Researcher: The target is the FolC bifunctional protein of Blattabacterium sp., possibly just one domain, and the binder is a nanobody.

Target sequence: MVNKQLKKESYEKLHLVLGFVREKKVDKLLKHFPVESFYYFCQPNIDRKYSIYDLIILINKLFKNRDRINFYPSVIKAFLYAKSKASKNDLILISGSTFVVSEILLYYKNFFLTFE

Starting nanobody: QVQLQESGGGLVQAGGSLRLSCAASGTIYKDDFTGWYRQAPGKERELVAGISISGTTTYADSVKGRFTISRDNAKNTVYLQMNSLKPEDTAVYYCAVIRVGGGPGGGSYYYWGQGTQVTVSS

Predicted complex (target, then binder):
């Protein structure tokens, strides 16, 4: 899990795990992220989600070069793949919706509970 | 496996119309997304029009009001009606189907057609 303070750290590449709710102004939010970042778009597991299929339409309109862009049916799949691709000097940022962050926190809570 | 075949391209005078078809063969899931893309010489491939599972459509600003995307589920075919064509619409037009969950790490996978040439003369 990554928060806003980690954005100020030195890093080589930025990996963005992003999912949204339906009413979010996604195009305006994306202006705040570096164009050359690696984007892992997903959908939170809630009824008011910005569906991944509608997001595909929007993102393909906004981004012409899709080499660093991919779409995942769930938050956890996007996050785990981002972790697998990130090197030790990279930063992973989880954003777009509090529901995305919550799903990842819950995943780790359950994981840590099974380590005892 | 999905195979896509575009048809309906050709030479047309400015102001004319063409209707492109994208016929899909193989297994097509109801939640696959379909889009029309185009690539002019020396330019990157860009989305022209797309249609989501929910029926939501989108269009590039340069084609709004002139192009219409539609789907015929009985024929497993997606259409692009192109009206009021301009020389700048000249490009190879590609149909794409995007399947989420078919790629690396459970991510998206794109199926592309071979393309059909559209040439608009002045």
């Amino acid at each position: 899990m990554v928060n806003k303070q980690l954005k100020k750290e030195s890093y080589e590449k930025l990996h963005l795990v992003l999912g949204f709710v339906r009413e979010k102004k996604v195009d305006k939010l994306l202006k705040h992220f570096p164009v050359e970042s690696f984007y892992y778009f997903c959908q939170p597991n809630i009824d008011r989600k910005y569906s991944i299929y509608d997001l595909i339409i929007l993102i393909n309109k906004l981004f012409k070069n899709r080499d660093r862009i991919n779409f995942y049916p769930s938050v956890i799949k996007a996050f785990l793949y981002a972790k697998s691709k990130a090197s030790k000097n990279d930063l992973i940022l989880i954003s777009g919706s509090t529901f995305v962050v919550s799903e990842i926190l819950l995943y780790y809570k359950n994981f840590f509970l099974t380590f005892e | 496996q999905v195979q896509l075949q575009e048809s309906g391209g050709g030479l047309v005078q400015a102001g004319g119309s063409l209707r492109l078809s994208c016929a899909a063969s193989g297994t097509i899931y109801k939640d696959d997304f379909t889009g029309w893309y185009r690539q002019a010489p020396g330019k990157e491939r860009e989305l022209v029009a797309g249609i989501s599972i929910s029926g939501t459509t989108t269009y590039a600003d340069s084609v709004k009001g002139r192009f219409t995307i539609s789907r015929d589920n009985a024929k497993n075919t997606v259409y692009l009606q192109m009206n009021s064509l301009k020389p700048e619409d000249t490009a190879v037009y590609y149909c794409a189907v995007i399947r989420v969950g078919g790629g690396p790490g459970g991510g998206s996978y794109y199926y592309w057609g071979q393309g059909t040439q559209v040439t608009v003369s002045s």

Where is the site?

Modeller: It covers a helix running through the target's Tyr53, Ile56, Ile57 and Asn60, a strand from Asn70 to Tyr72, and nearby Pro73, Lys77 and Tyr81. Numbering is sequential along each chain, with no antibody scheme. All structures and binding outcomes here are computed, not measured.

Researcher: Each variant is compared with the parent, the best design so far. In the binder's CDR3, Ser108 hydrogen-bonds to the target's Asn70 and Phe71. What does Ser108 to Thr do?

Modeller: Predicted affinity falls, and no reliable pose emerges. The added methyl may crowd the strand in this loop arrangement.

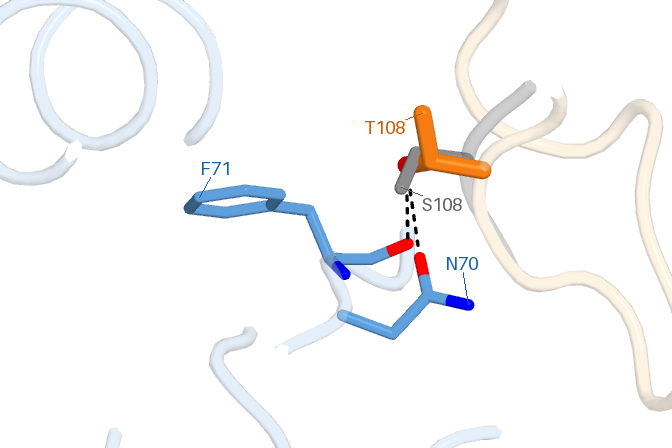
Ser108 to Thr beside target Asn70 and Phe71, with the old side chain gray, the new one orange and target residues blue. These views use one predicted model apiece and draw its polar contacts as dashes; the description keeps to bonds found in a majority of the models.

Researcher: Gly107 only grazes that target strand. What about Gly107 to Tyr?

Modeller: The variant is predicted to bind far more weakly, with its placement uncertain. The loop may need glycine's flexibility or small size.

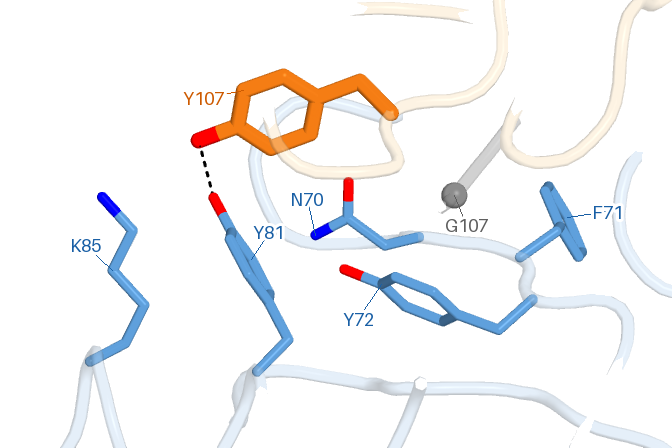
Gly107 to Tyr near target Asn70, Phe71, Tyr72 and Tyr81.

Researcher: And Pro104 to Tyr, where the proline rests against the target's Tyr81?

Modeller: That is predicted to impair binding. There is no dependable pose to explain why, though proline may help shape CDR3.

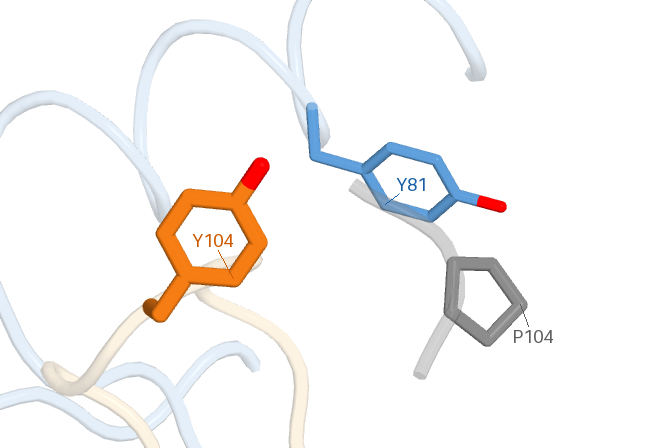
Pro104 to Tyr, overlaid on the parent's pose, beside target Tyr81.

Researcher: Val100 in CDR3 sits among the target's Ile52, Tyr53, Tyr72 and Pro73. How does Val100 to Leu fare?

Modeller: Predicted affinity rises, and this becomes the parent. Leucine trades Tyr72 for Phe71, probably reaching further into the hydrophobic patch. The backbone pairing with target Phe71 passes from the binder's Ser108 to its Gly101, and Pro104 leaves target Tyr81.

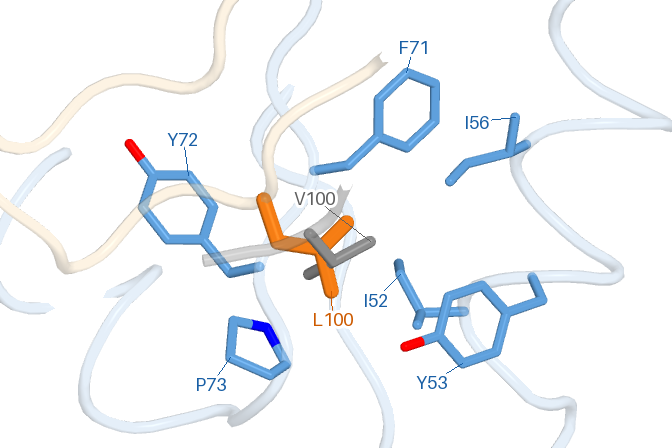
Val100 to Leu among target Ile52, Tyr53, Phe71, Tyr72 and Pro73.

Researcher: Leu100 now touches the target's Ile52, Tyr53, Phe71 and Pro73. What about Leu100 to Ile?

Modeller: It is predicted to bind more weakly. Isoleucine picks up target Ile56 and Tyr72 but loses Ile52. Like valine, it branches next to the backbone, a shape that may suit this patch less well.

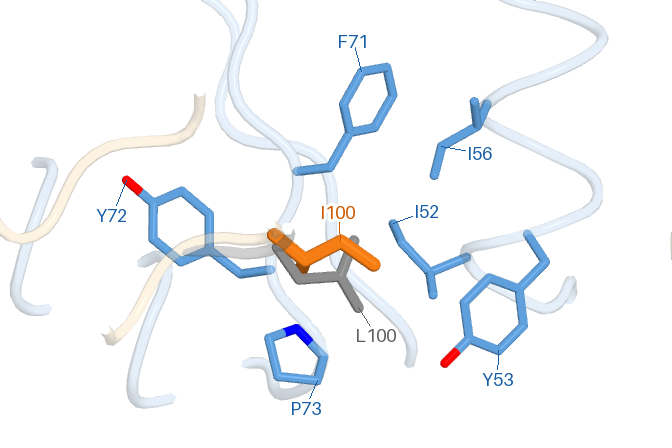
Leu100 to Ile among target Ile52, Tyr53, Ile56, Phe71 and Tyr72.

Researcher: Gly105 just brushes the target's Tyr81. And Gly105 to Val?

Modeller: Predicted affinity is about the same, so the parent stays. Valine hardly reaches Tyr81 either, and its hydrophobic surface probably goes unused.

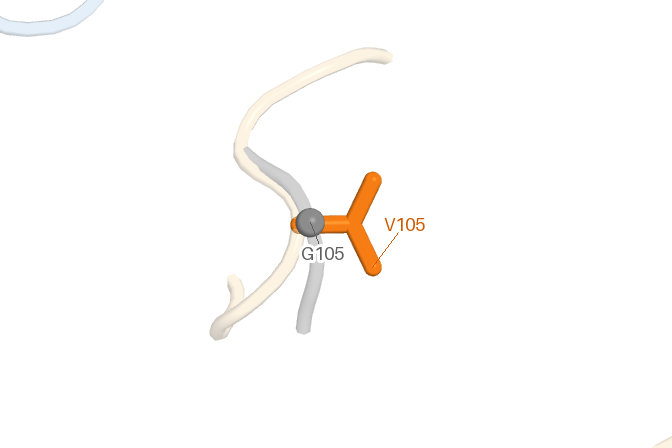
Gly105 to Val, with no target residue close enough to draw.

Researcher: Gly101 makes that backbone hydrogen bond with the target's Phe71. What happens with Gly101 to Trp?

Modeller: Predicted affinity decreases sharply. Tryptophan lies against target Tyr72 and Lys77, but the backbone bond disappears and the binder's Leu100 loses target Ile52 and Tyr53. The side chain seems to push the loop out of place.

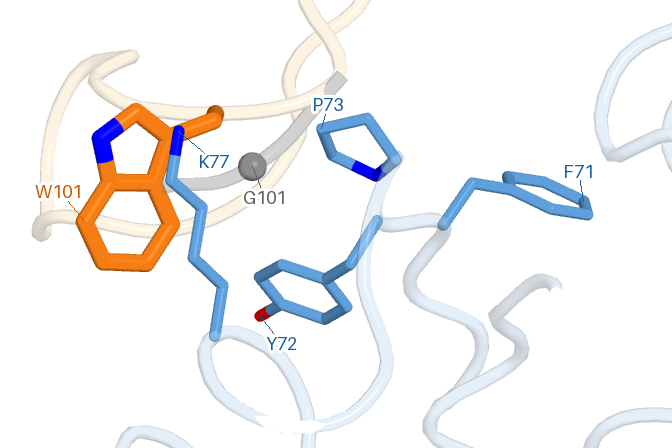
Gly101 to Trp near target Phe71, Tyr72, Pro73 and Lys77.

Researcher: Leu100 occupies the hydrophobic patch, while Gly107 skims the target's Asn70, Tyr72 and Tyr81. What about Leu100 to Phe with Gly107 to Met?

Modeller: The pair is predicted to diminish binding greatly, and no trustworthy pose results. Either larger side chain could crowd the interface.

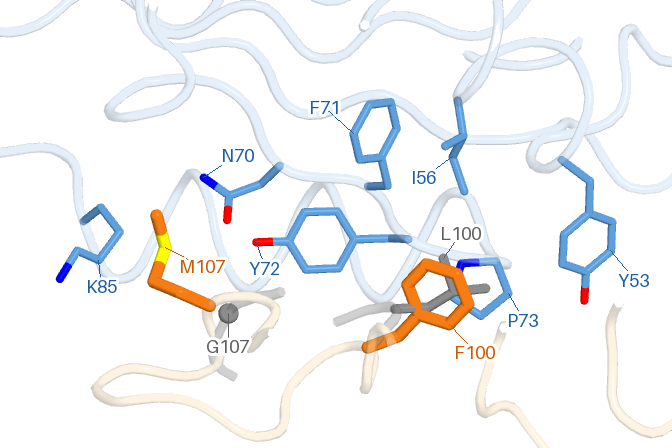
Leu100 to Phe and Gly107 to Met near target Tyr53, Asn70, Phe71 and Tyr72.

Researcher: And at the same positions, Leu100 to Asp with Gly107 to Glu?

Modeller: Predicted affinity falls steeply, again without a settled pose. Burying a charge in a hydrophobic patch is usually costly, but losing Gly107 could be enough by itself.

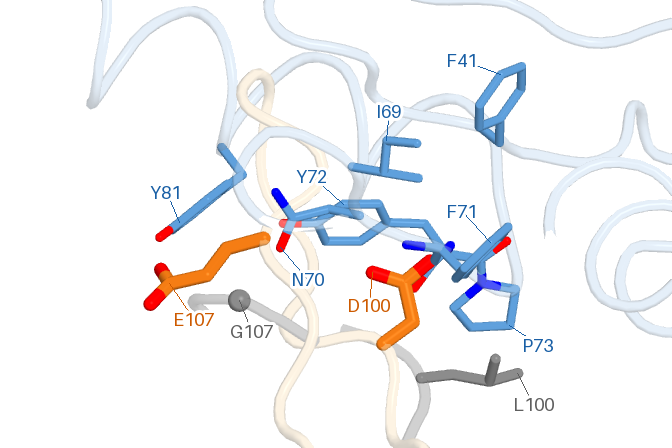
Leu100 to Asp and Gly107 to Glu, overlaid on the parent's pose, near target Asn70, Phe71 and Tyr72.

Researcher: What about Gly101 to Ser, at the backbone link to the target's Phe71?

Modeller: The variant is predicted to bind more weakly. Serine only grazes target Tyr72, Pro73 and Lys77, and the backbone bond is lost again. Even a small side chain appears to disturb the pairing.

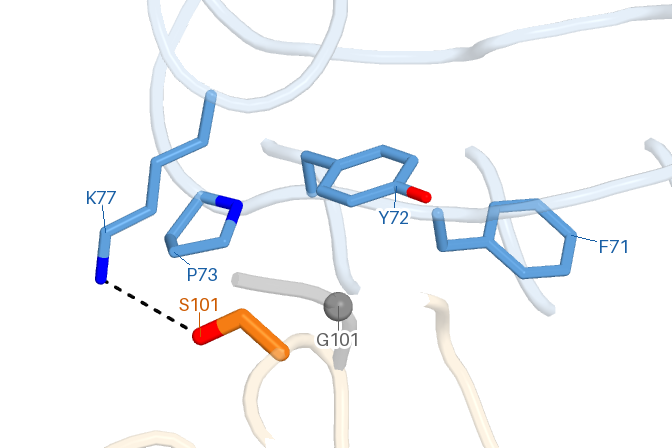
Gly101 to Ser near target Phe71, Tyr72, Pro73 and Lys77.

Researcher: Phe33 in CDR1 lies on the target's Tyr53, Ile56 and Ile57, and Ile98 in CDR3 also meets Ile56. How about Phe33 to Ile with Ile98 to Asn?

Modeller: Predicted affinity decreases. Both new residues keep those partners, but backbone bonds from the binder's Asp31 to target Tyr53 and from its Gly101 to target Phe71 vanish. A smaller side chain or a polar one may cover the helix less well, and the edits cannot be separated.

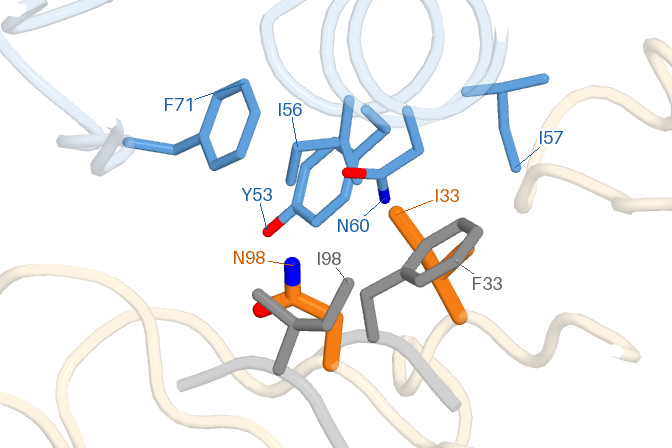
Phe33 to Ile and Ile98 to Asn near target Tyr53, Ile56 and Ile57.

Researcher: Ser52 in CDR2 touches the target's Tyr53, and Ser108 still bonds to its Asn70 and Phe71. What about Ser52 to Thr with Ser108 to Thr?

Modeller: Together they are predicted to boost binding, and both are carried forward. Thr52 stays on Tyr53, and Thr108 keeps hydrogen bonds to both strand residues. The binder's Thr58 gains target Tyr53 and Asp54, suggesting a shifted fit on the helix, although Leu100 loses target Ile52. Ser108 to Thr alone lowered predicted affinity in the starting design, so context may matter, and neither edit can take the credit.

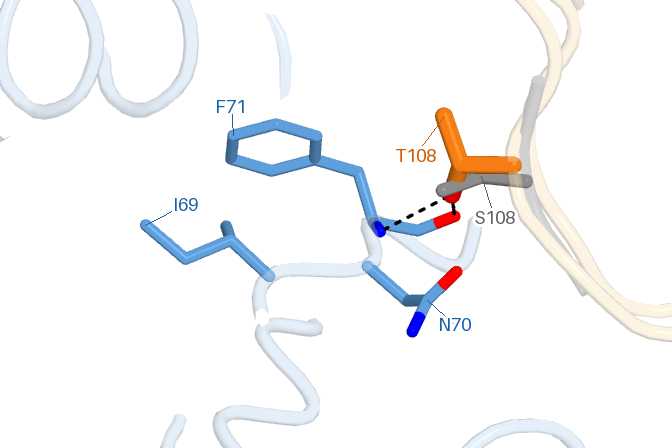
Ser108 to Thr beside target Ile69, Asn70 and Phe71.

Researcher: Asp31 in CDR1 bonds through its backbone to the target's Tyr53. And Asp31 to Val?

Modeller: That is predicted to impair binding severely, leaving the pose unresolved. A backbone bond need not depend on aspartate, so the contacts don't explain this. A hydrophobic side chain may alter the loop's shape.

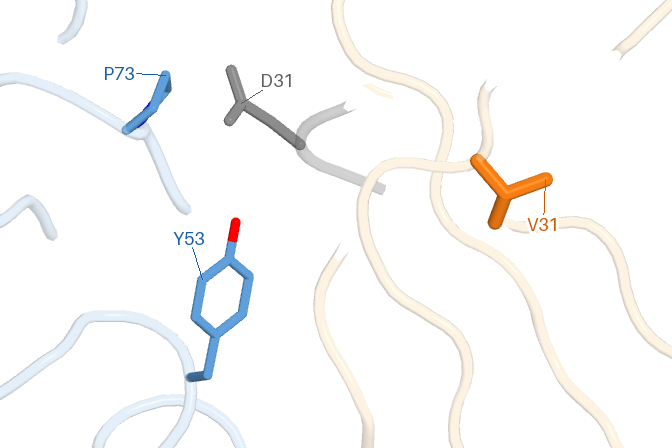
Asp31 to Val, overlaid on the parent's pose, near target Tyr53 and Pro73.

Researcher: Thr58 in CDR2 touches the target's Tyr53 and Ile57 and hydrogen-bonds to its Asp54. What does Thr58 to Ile do?

Modeller: Predicted affinity falls. Isoleucine keeps only Ile57, and the binder's framework residues Tyr37 and Leu47 lose some packing against the helix. The extra bulk may hold the surfaces apart.

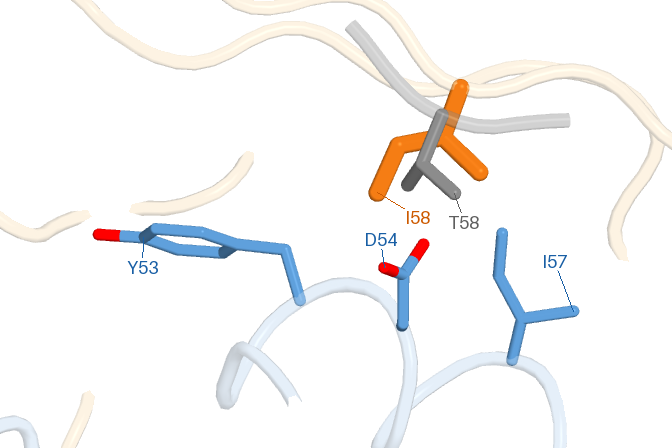
Thr58 to Ile beside target Tyr53, Asp54 and Ile57.

Researcher: And Thr58 to Ala, facing those same residues?

Modeller: This variant is predicted to bind more tightly and becomes the parent. Alanine cannot make the side-chain hydrogen bond, yet nestles against all three, and the binder's Phe33 regains target Ile57. A close fit seems to matter more here than that bond.

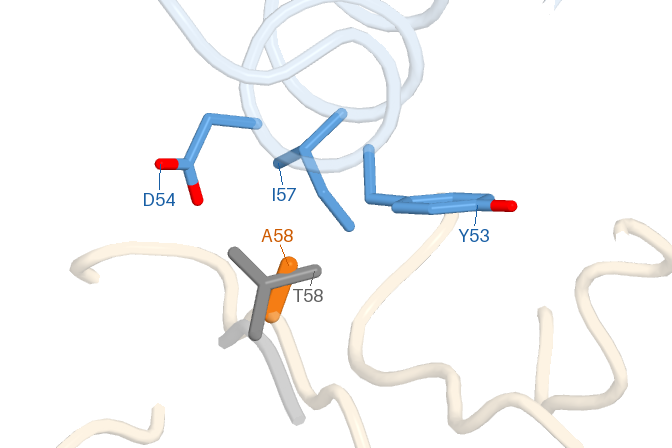
Thr58 to Ala beside target Tyr53, Asp54 and Ile57.

Researcher: Gly102 in CDR3 makes only light contact with the target's Tyr72 and Lys77. What about Gly102 to Pro?

Modeller: Predicted affinity is essentially unchanged, so glycine stays. Proline presses against both, and the binder's Gly105 gains a backbone bond to target Tyr81. New contacts evidently need not bring a net gain.

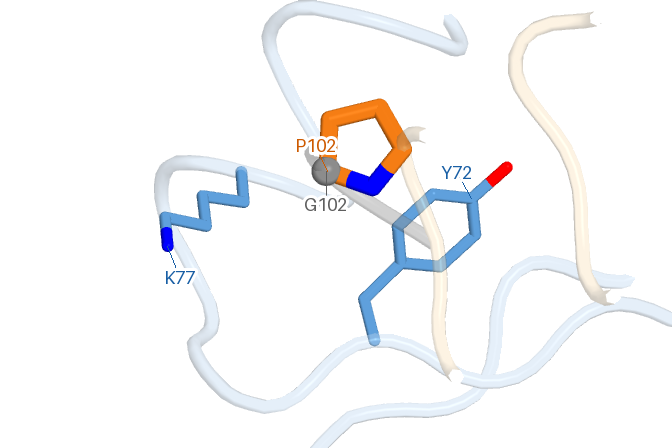
Gly102 to Pro beside target Tyr72 and Lys77.

Researcher: Asp31 now touches the target's Pro73 as well as Tyr53, and Gly105 still brushes its Tyr81. How about Asp31 to Leu with Gly105 to Trp?

Modeller: The pair is predicted to bind much more weakly. Neither new residue holds a lasting contact, and the binder's Ala58 loses target Tyr53 and Asp54. The earlier valine result makes losing Asp31 a plausible cause, though tryptophan may contribute.

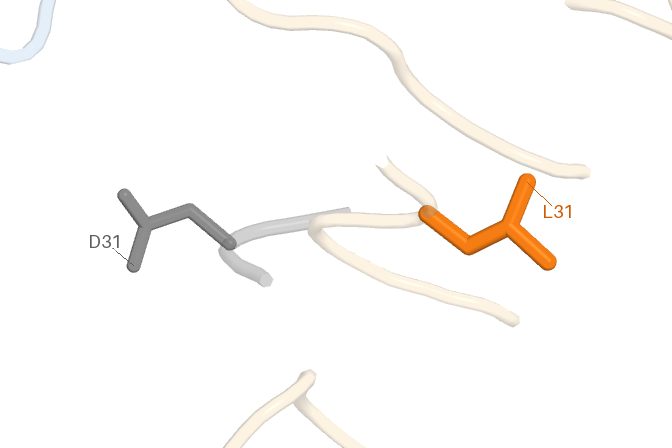
Asp31 to Leu, with the parent overlaid on the variant's pose and no target residue close enough to draw.

Researcher: Phe33 covers the target's Tyr53, Ile56 and Ile57, and Gly106 in CDR3 makes a backbone bond to its Tyr72. What about Phe33 to Met with Gly106 to Ser?

Modeller: Predicted affinity holds about level, and the parent is kept. Methionine loses Ile57, while serine retains the bond and adds target Tyr81. Both edits may be tolerated, or their effects may cancel.

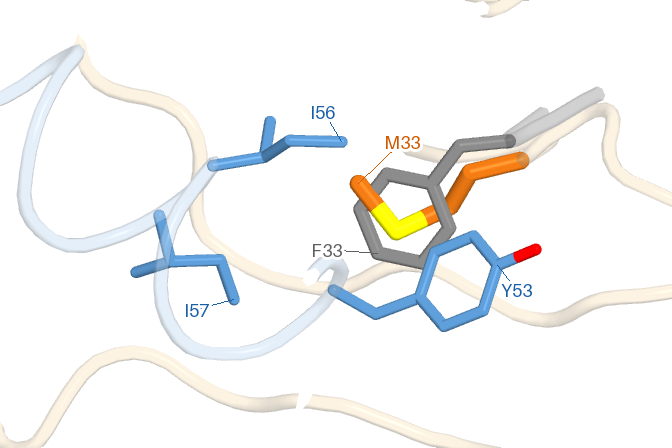
Phe33 to Met beside target Tyr53, Ile56 and Ile57.

Researcher: Which design is best overall?

Modeller: The one carrying Ser52 to Thr, Thr58 to Ala, Val100 to Leu and Ser108 to Thr. It is predicted to bind far more tightly than the starting nanobody, with a confidently modelled interface.

Final sequence: QVQLQESGGGLVQAGGSLRLSCAASGTIYKDDFTGWYRQAPGKERELVAGITISGTTAYADSVKGRFTISRDNAKNTVYLQMNSLKPEDTAVYYCAVIRLGGGPGGGTYYYWGQGTQVTVSS

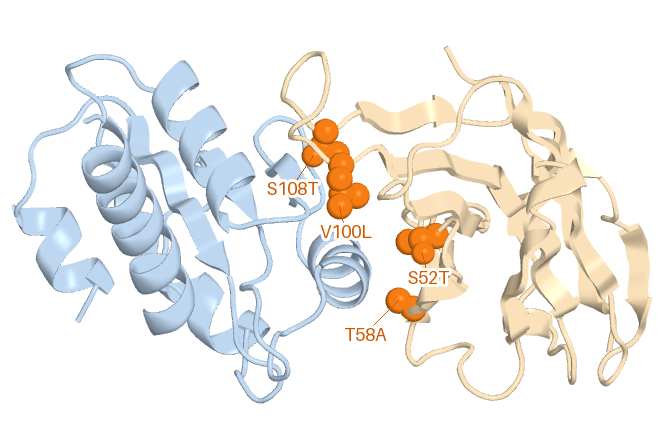
The final complex, with the target pale blue, the binder pale orange and side chains that differ from the start as orange spheres.

Researcher: So what does this target want from a binder?

Modeller: The predictions favor close hydrophobic packing on the helix and backbone hydrogen bonds along the strand. On the binder, that means leucine at 100, among target Ile52, Tyr53, Phe71 and Pro73, and a small residue such as alanine at 58. Phe33 and Leu47 cover the target's Ile56 and Ile57. Framework Tyr37 bonds to target Asn60 and Glu44 forms a salt bridge with target Lys64, though no edit tests these.

Along the target strand, the binder's Gly101, Gly106 and Thr108 supply the hydrogen bonds, with the threonines at 52 and 108 supported only as a pair. The predictions also favor keeping the binder's Asp31, Gly107 and probably Pro104. They argue against any side chain at 101 or 107, branching next to the backbone at 100, bulk at 58 and hydrophobic replacements at 31.